How do you grip a surface that is part grease and part exposed backbone? This site on an EthD domain-containing protein from Actinomycetes sets a helix beside a β-strand, mixing hydrophobic side chains with polar groups that need new hydrogen-bond partners once water is pushed aside. Here the binder is a nanobody.

The target sequence is: MARTIMMVFTNPRSAEQEAEYNAWYNQVHLKELLDVPGVVAATRYRVAEGAGTTEPSHRYVALYEVEGEPAAVFGALATRTADMSMSPALDTEGAQVVFWEAIDGGSLSR

The starting nanobody is: QVQLQESGGGLVQAGGSLRLSCAASGNINSITDMGWYRQAPGKEREFVAAIISDDQTFYADSVKGRFTISRDNAKNTVYLQMNSLKPEDTAVYYCASNLGSYWGQGTQVTVSS

However reasonable they look, all the structures and binding effects here are computed, not measured. Residues are numbered sequentially along each chain, not by an antibody scheme. Each mutant is built from and compared with the reference, the leading design at that point, and its mutations are kept only if it becomes the new reference.

## Positions 29 and 52

What does p.Asn29His/p.Ile52Tyr do? In CDR1, Asn29 touches target Glu93 and shares a backbone hydrogen bond with target Gly94. In CDR2, Ile52 lies against target Phe74, Val97 and Phe99.

By the model, this mutant is far less likely to bind, and it finds no reliable placement. Tyrosine may be too bulky for the hydrophobic patch, but either mutation could be responsible.

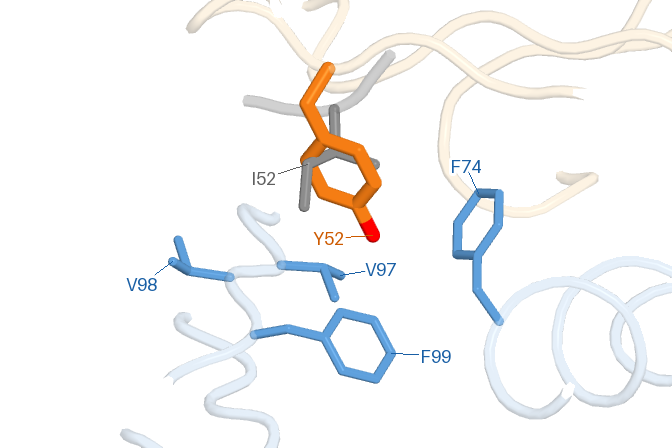
Binder p.Ile52Tyr, with the old side chain gray and the new one orange, beside target Phe74, Val97, Val98 and Phe99 in blue. In every panel, a dashed line is a polar contact in that particular model; a bond that most other predictions lack is treated as absent in the text.

## Histidine at 99

How does p.Leu99His fare in CDR3? The leucine touches target Phe74, and its backbone hydrogen-bonds to target Thr81.

The mutant is predicted to be about as likely to bind, so the reference stays. Histidine keeps those interactions and also rests against target Leu77, Ala78 and Thr81. The cost of burying a polar ring may cancel the extra contact.

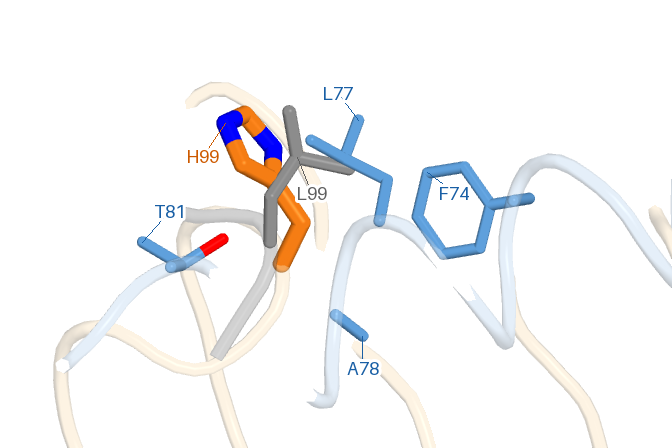
Binder p.Leu99His with target Phe74, Leu77, Ala78 and Thr81.

## Positions 99 and 101

What about p.Leu99Met/p.Ser101Ala? This replaces the same leucine beside target Phe74, along with a CDR3 serine that only grazes target Thr81.

The model finds it more likely to bind, and it becomes the reference. Met99 keeps the backbone bond and reaches target Met6, Phe74, Leu77 and Val97, while Ala101 stays peripheral. A flexible, nonpolar chain probably suits the space between helix and sheet, though the alanine may contribute too.

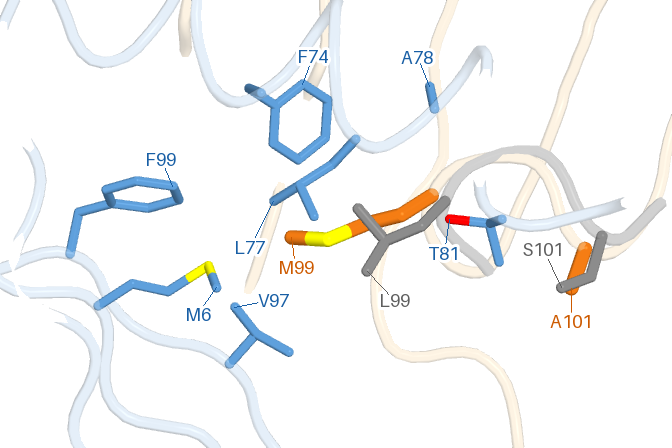
Binder p.Leu99Met/p.Ser101Ala with target Met6, Phe74, Leu77, Thr81 and Val97.

## Aspartate at 58

What happens with p.Phe58Asp? This CDR2 ring leans on target Pro70 and Phe99.

Binding becomes far less likely, by the model, and no dependable complex emerges. Aspartate presumably removes hydrophobic cover while putting a charge against residues that cannot compensate for it.

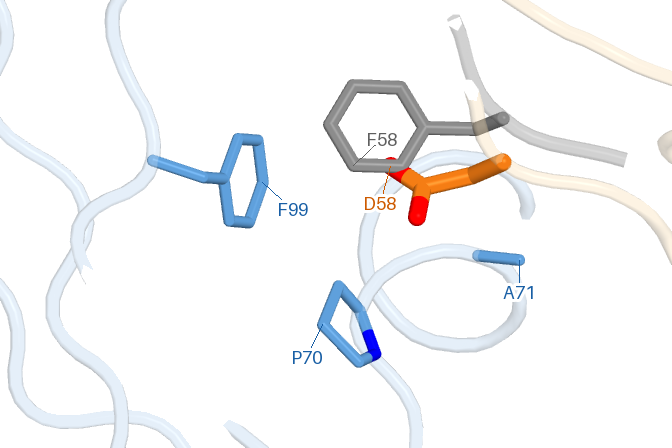
Binder p.Phe58Asp with target Pro70, Ala71 and Phe99.

## Tryptophan at 99, isoleucine at 100

How does CDR3 respond to p.Met99Trp/p.Gly100Ile? Met99 sits among target Met6, Phe74, Leu77 and Val97, while Gly100 skims target Ala78, Thr81 and Ala82.

The model rates this mutant far less likely to bind. Trp99 loses target Met6 and the backbone bond to target Thr81, and Ile100 presses against target Thr81 and Ala82. Binder Phe47 also leaves target Ala71. The combined bulk may unseat the loop from the helix.

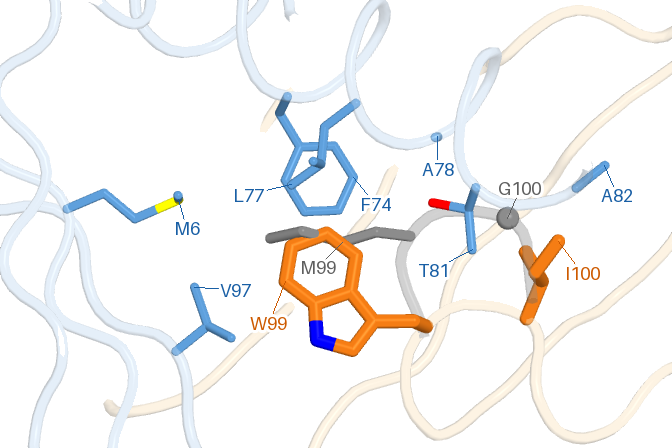
Binder p.Met99Trp/p.Gly100Ile with target Met6, Phe74, Leu77, Thr81, Ala82 and Val97.

## Positions 30 and 33

What follows from p.Ser30Asn/p.Asp33Phe in CDR1? Ser30 contacts target Thr92, and Asp33 brushes target Phe74.

The prediction is a mutant far less likely to bind. The nanobody shifts, with Asn30 meeting target Glu93 and Gly94, and Phe33 meeting target Val97. New hydrogen bonds appear elsewhere, but binder Met99 loses target Val97, and binder Phe47 loses target Ala71. The new ring may compete with the methionine for the same surface.

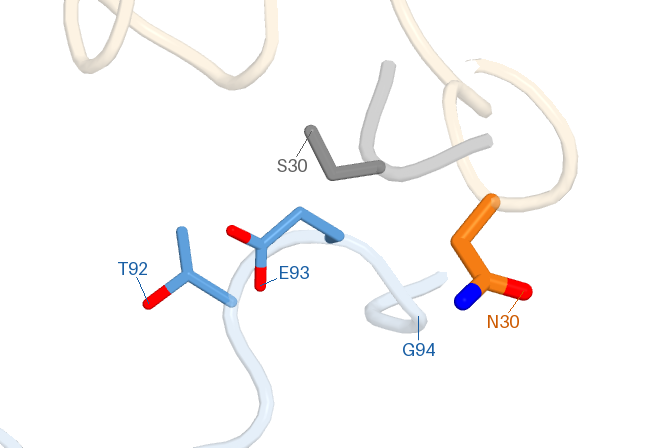
Binder p.Ser30Asn with target Thr92, Glu93 and Gly94.

## Positions 29 and 33

What if a negative charge moves along CDR1, through p.Asn29Asp/p.Asp33Asn? Asn29 makes a backbone bond with target Gly94, and Asp33 lies at the fringe of target Phe74.

This mutant is much less likely to bind, according to the model. Asn33 contacts target Phe74 more fully, but Asp29 loses the backbone bond and only grazes target Glu93. Binder Ile52 also loses target Phe99. Repulsion between the new aspartate and that glutamate is one plausible cause.

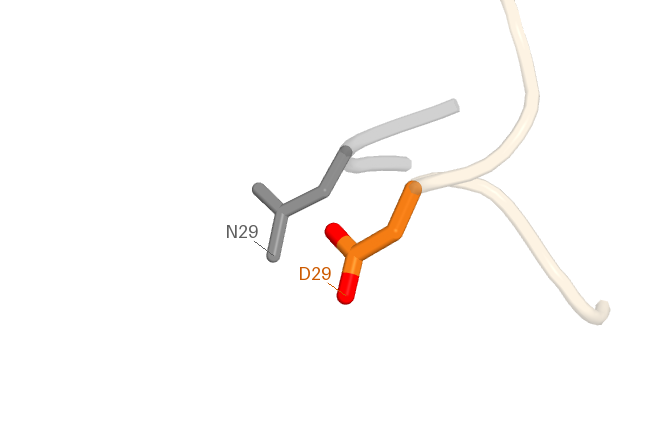
Binder p.Asn29Asp, with no target residue near enough to be drawn.

## Leucine at 99, proline at 100

Where does p.Met99Leu/p.Gly100Pro lead? The methionine bridges the target's helix and sheet, and the glycine passes lightly over target Ala78, Thr81 and Ala82.

By the model, binding is far less likely. Leu99 keeps the backbone bond but falls short of target Met6 and Leu77, while Pro100 meets target Ala78. Binder Phe47 again loses target Ala71. Shorter reach and a stiffer backbone could both contribute.

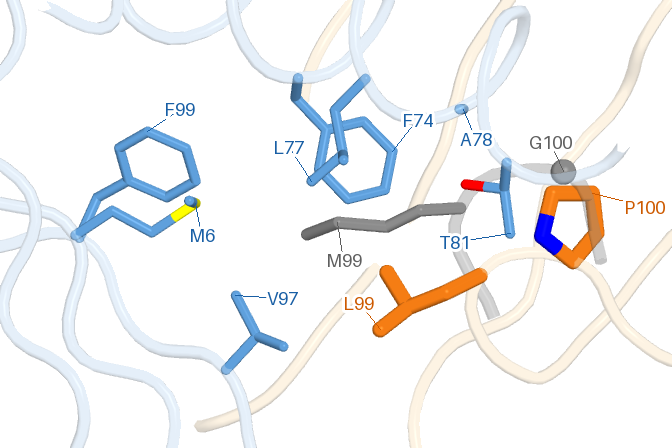
Binder p.Met99Leu/p.Gly100Pro with target Met6, Phe74, Leu77, Ala78, Thr81 and Val97.

## Positions 33 and 53

What do the aromatic rings of p.Asp33Tyr/p.Ser53Phe bring? Asp33 is only just in reach of target Phe74, while Ser53 in CDR2 hydrogen-bonds to the backbone of target Val97.

The mutant comes out far less likely to bind, and the model cannot place it with confidence. Phenylalanine lacks serine's hydroxyl, and either ring might crowd the strand, but there are no contacts to confirm this.

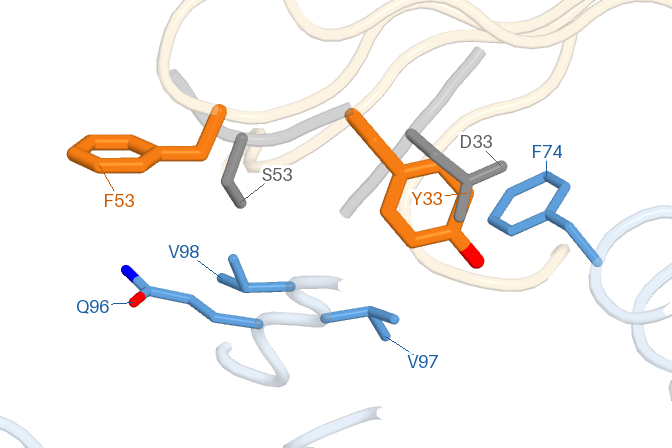
Binder p.Asp33Tyr/p.Ser53Phe with target Phe74, Gln96, Val97 and Val98.

## Methionine at 100

What does p.Gly100Met do alone? The glycine makes only glancing contact with target Ala78, Thr81 and Ala82.

The model judges the mutant less likely to bind. Met100 settles against target Ala78 and Thr81, but the nanobody shifts and its Met99 loses the backbone bond to target Thr81. Together with the isoleucine and proline mutants, this suggests that glycine's small size or flexibility helps seat the loop.

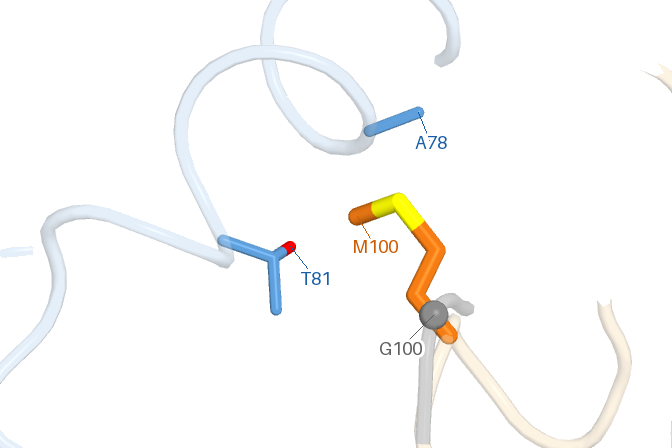
Binder p.Gly100Met with target Ala78 and Thr81, the old binder overlaid on the new pose.

## Positions 56 and 59

How does p.Gln56Tyr/p.Tyr59Arg play out in CDR2? Gln56 hydrogen-bonds to the backbone of target Phe99, and Tyr59 brushes target Ala71.

Binding is predicted to be far less likely. Tyr56 loses the bond and merely grazes target Val98, while Arg59 remains marginal. Binder Ile52 loses target Phe99, and binder Thr32 loses target Ala95. Removing the glutamine's amide may loosen the hold on the strand, though the arginine could matter too.

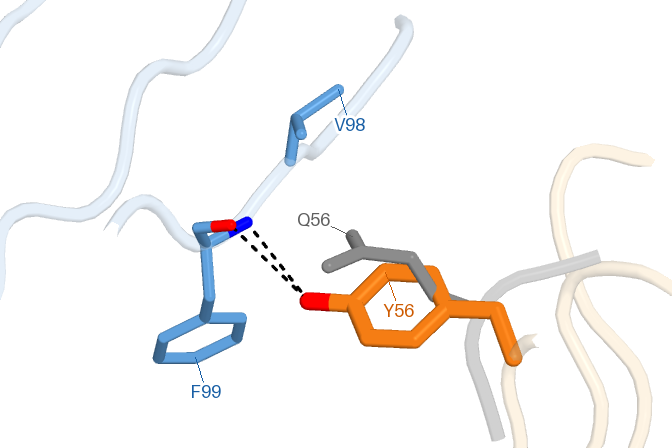
Binder p.Gln56Tyr with target Val98 and Phe99.

## Positions 54 and 58

What comes of p.Asp54Phe/p.Phe58Leu, also in CDR2? Asp54 has no consistent partner, and Phe58 covers target Pro70 and Phe99.

This mutant is more likely to bind, by the model, and takes over as the reference. Phe54 lies on target Val98, and Leu58 fits against target Ala71, Phe74 and Phe99. Binder Ser53 gains a backbone-to-backbone bond with target Val97. The pair seems to extend hydrophobic cover and draw the loop onto the strand, but neither mutation can be credited alone.

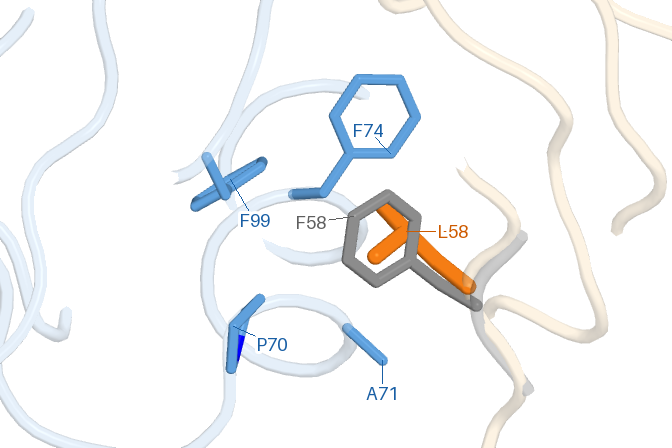
Binder p.Phe58Leu with target Pro70, Ala71, Phe74 and Phe99.

## Positions 53 and 59

What is the effect of p.Ser53Tyr/p.Tyr59Val? Ser53 now touches target Gln96 and bonds to target Val97 through both side chain and backbone. Tyr59 still skims target Ala71.

The model makes this mutant far less likely to bind. Tyr53 keeps the backbone pairing, hydrogen-bonds to target Gln96 and touches target Val98, but the side-chain bond to target Val97 is gone. Val59 stays peripheral. Serine's short hydroxyl may be worth more than the added contacts, although valine's effect is not isolated.

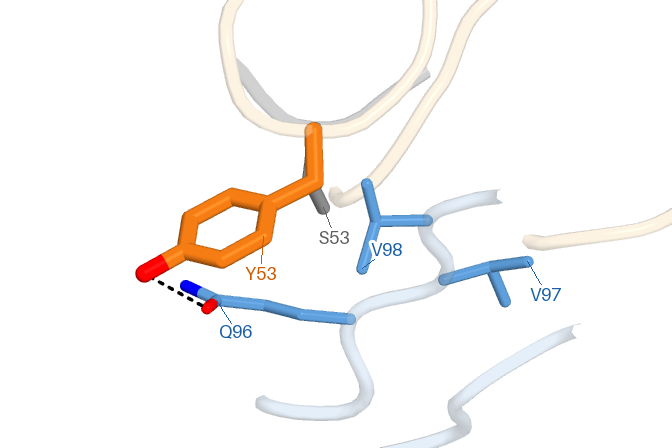
Binder p.Ser53Tyr with target Gln96, Val97 and Val98.

## Aspartate at 56

How does p.Gln56Asp compare? The glutamine rests against target Phe99 and hydrogen-bonds to its backbone.

By the model, the mutant is less likely to bind. Asp56 makes no lasting contact, binder Ile52 and Leu58 lose target Phe99, and binder Ser53 loses its backbone pairing. As the tyrosine mutant also suggests, glutamine's reach and amide probably fasten CDR2 to the strand.

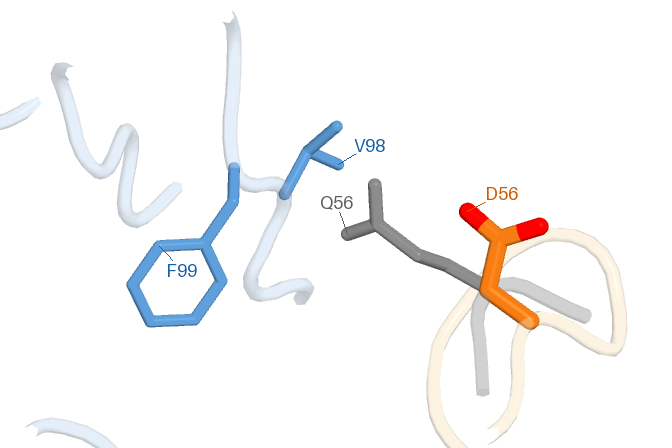
Binder p.Gln56Asp with target Val98 and Phe99.

## Glycine at 31

What does p.Ile31Gly change? This CDR1 isoleucine has no regular contact with the target.

The mutant is far more likely to bind, by the model, and becomes the reference. Gly31 only brushes target Gln96, but other contacts rearrange. Binder Gln1 and Asn27 engage target Glu93, and binder Asp33 reaches target Val97, while binder Ser30 and Thr32 release target Glu93 and Ala95, respectively. Glycine's own contact does not explain the gain; it may let the loop adopt a better-fitting shape.

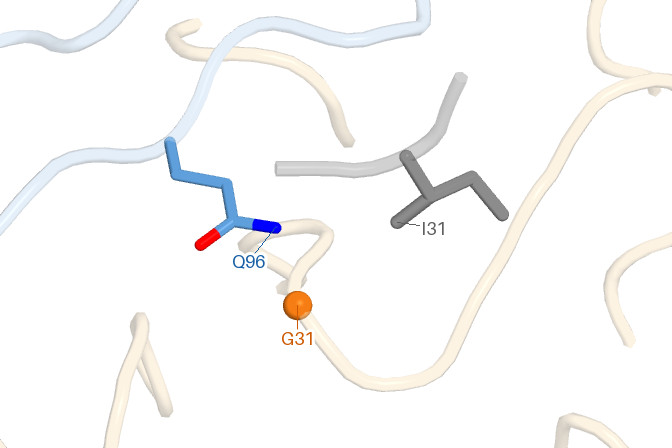
Binder p.Ile31Gly with target Gln96, the old binder overlaid on the new pose.

## Positions 100 and 102

What happens to CDR3 with p.Gly100Asn/p.Tyr102Gln? Gly100 grazes target Ala78 and Thr81, while Tyr102 lies against target Glu93 and hydrogen-bonds to it.

The model finds binding less likely. Asn100 bonds to the backbone of target Ala78, but Gln102 finds no stable partner. Binder Asn27 loses target Glu93, and binder Asp33 loses target Phe74 and Val97. Giving up the tyrosine's bond, the glycine's compactness or both may outweigh the new interaction.

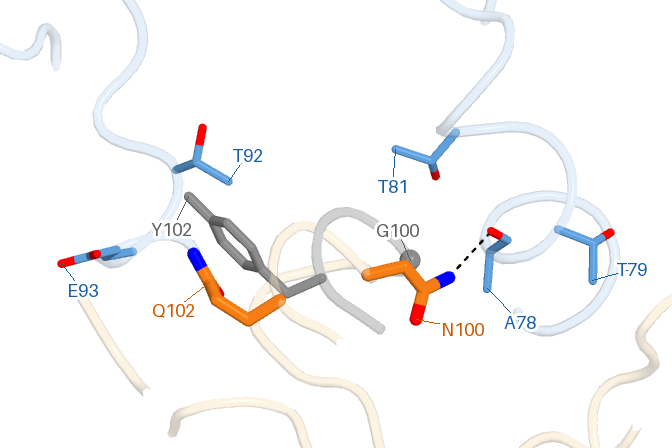
Binder p.Gly100Asn/p.Tyr102Gln with target Ala78, Thr79, Thr81, Thr92 and Glu93.

## What this target wants

The best design carries p.Ile31Gly/p.Asp54Phe/p.Phe58Leu/p.Leu99Met/p.Ser101Ala. By the model, it is far more likely to bind than the starting nanobody, and its interface is predicted with confidence.

Its sequence is: QVQLQESGGGLVQAGGSLRLSCAASGNINSGTDMGWYRQAPGKEREFVAAIISFDQTLYADSVKGRFTISRDNAKNTVYLQMNSLKPEDTAVYYCASNMGAYWGQGTQVTVSS

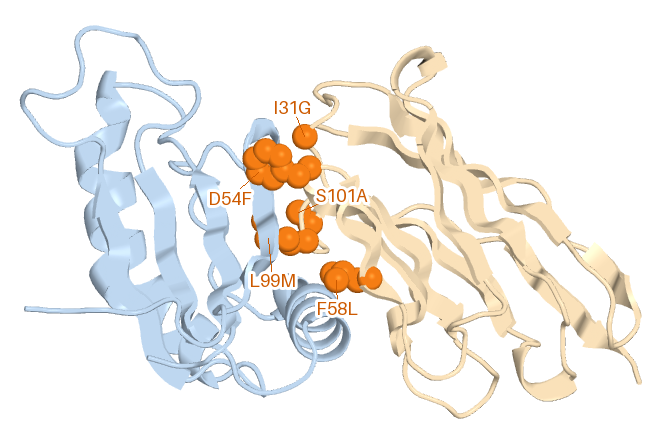
The final complex, with the target pale blue, the binder pale orange and side chains that differ from the start as orange spheres.

The predictions favor a hydrophobic center around target Phe74, Val97 and Phe99, covered by binder Phe47, Ala50, Ile52, Leu58 and Met99, with binder Tyr37 farther along the helix. Nonpolar side chains of moderate size suit binder positions 52 and 58, and a long, flexible one suits 99. Binder Phe54 extends the cover to target Val98, although it, Leu58 and Met99 each arrive as half of a pair.

Around that center, the predictions favor well-placed hydrogen bonds: a short hydroxyl at binder 53 and a long amide at 56 for the target's strand backbone, and a tyrosine at binder 102 for target Glu93. They also favor glycine at binder 31 and 100, probably for loop shape.

On the binder, they argue against aspartate at 56 or 58 and against filling position 100. Paired mutations also cast doubt on large rings at 33, 52 and 53, tryptophan at 99 and replacing Asn29. Extra contact tends not to help predicted binding when it disturbs the hydrophobic center or the hydrogen bonds around it.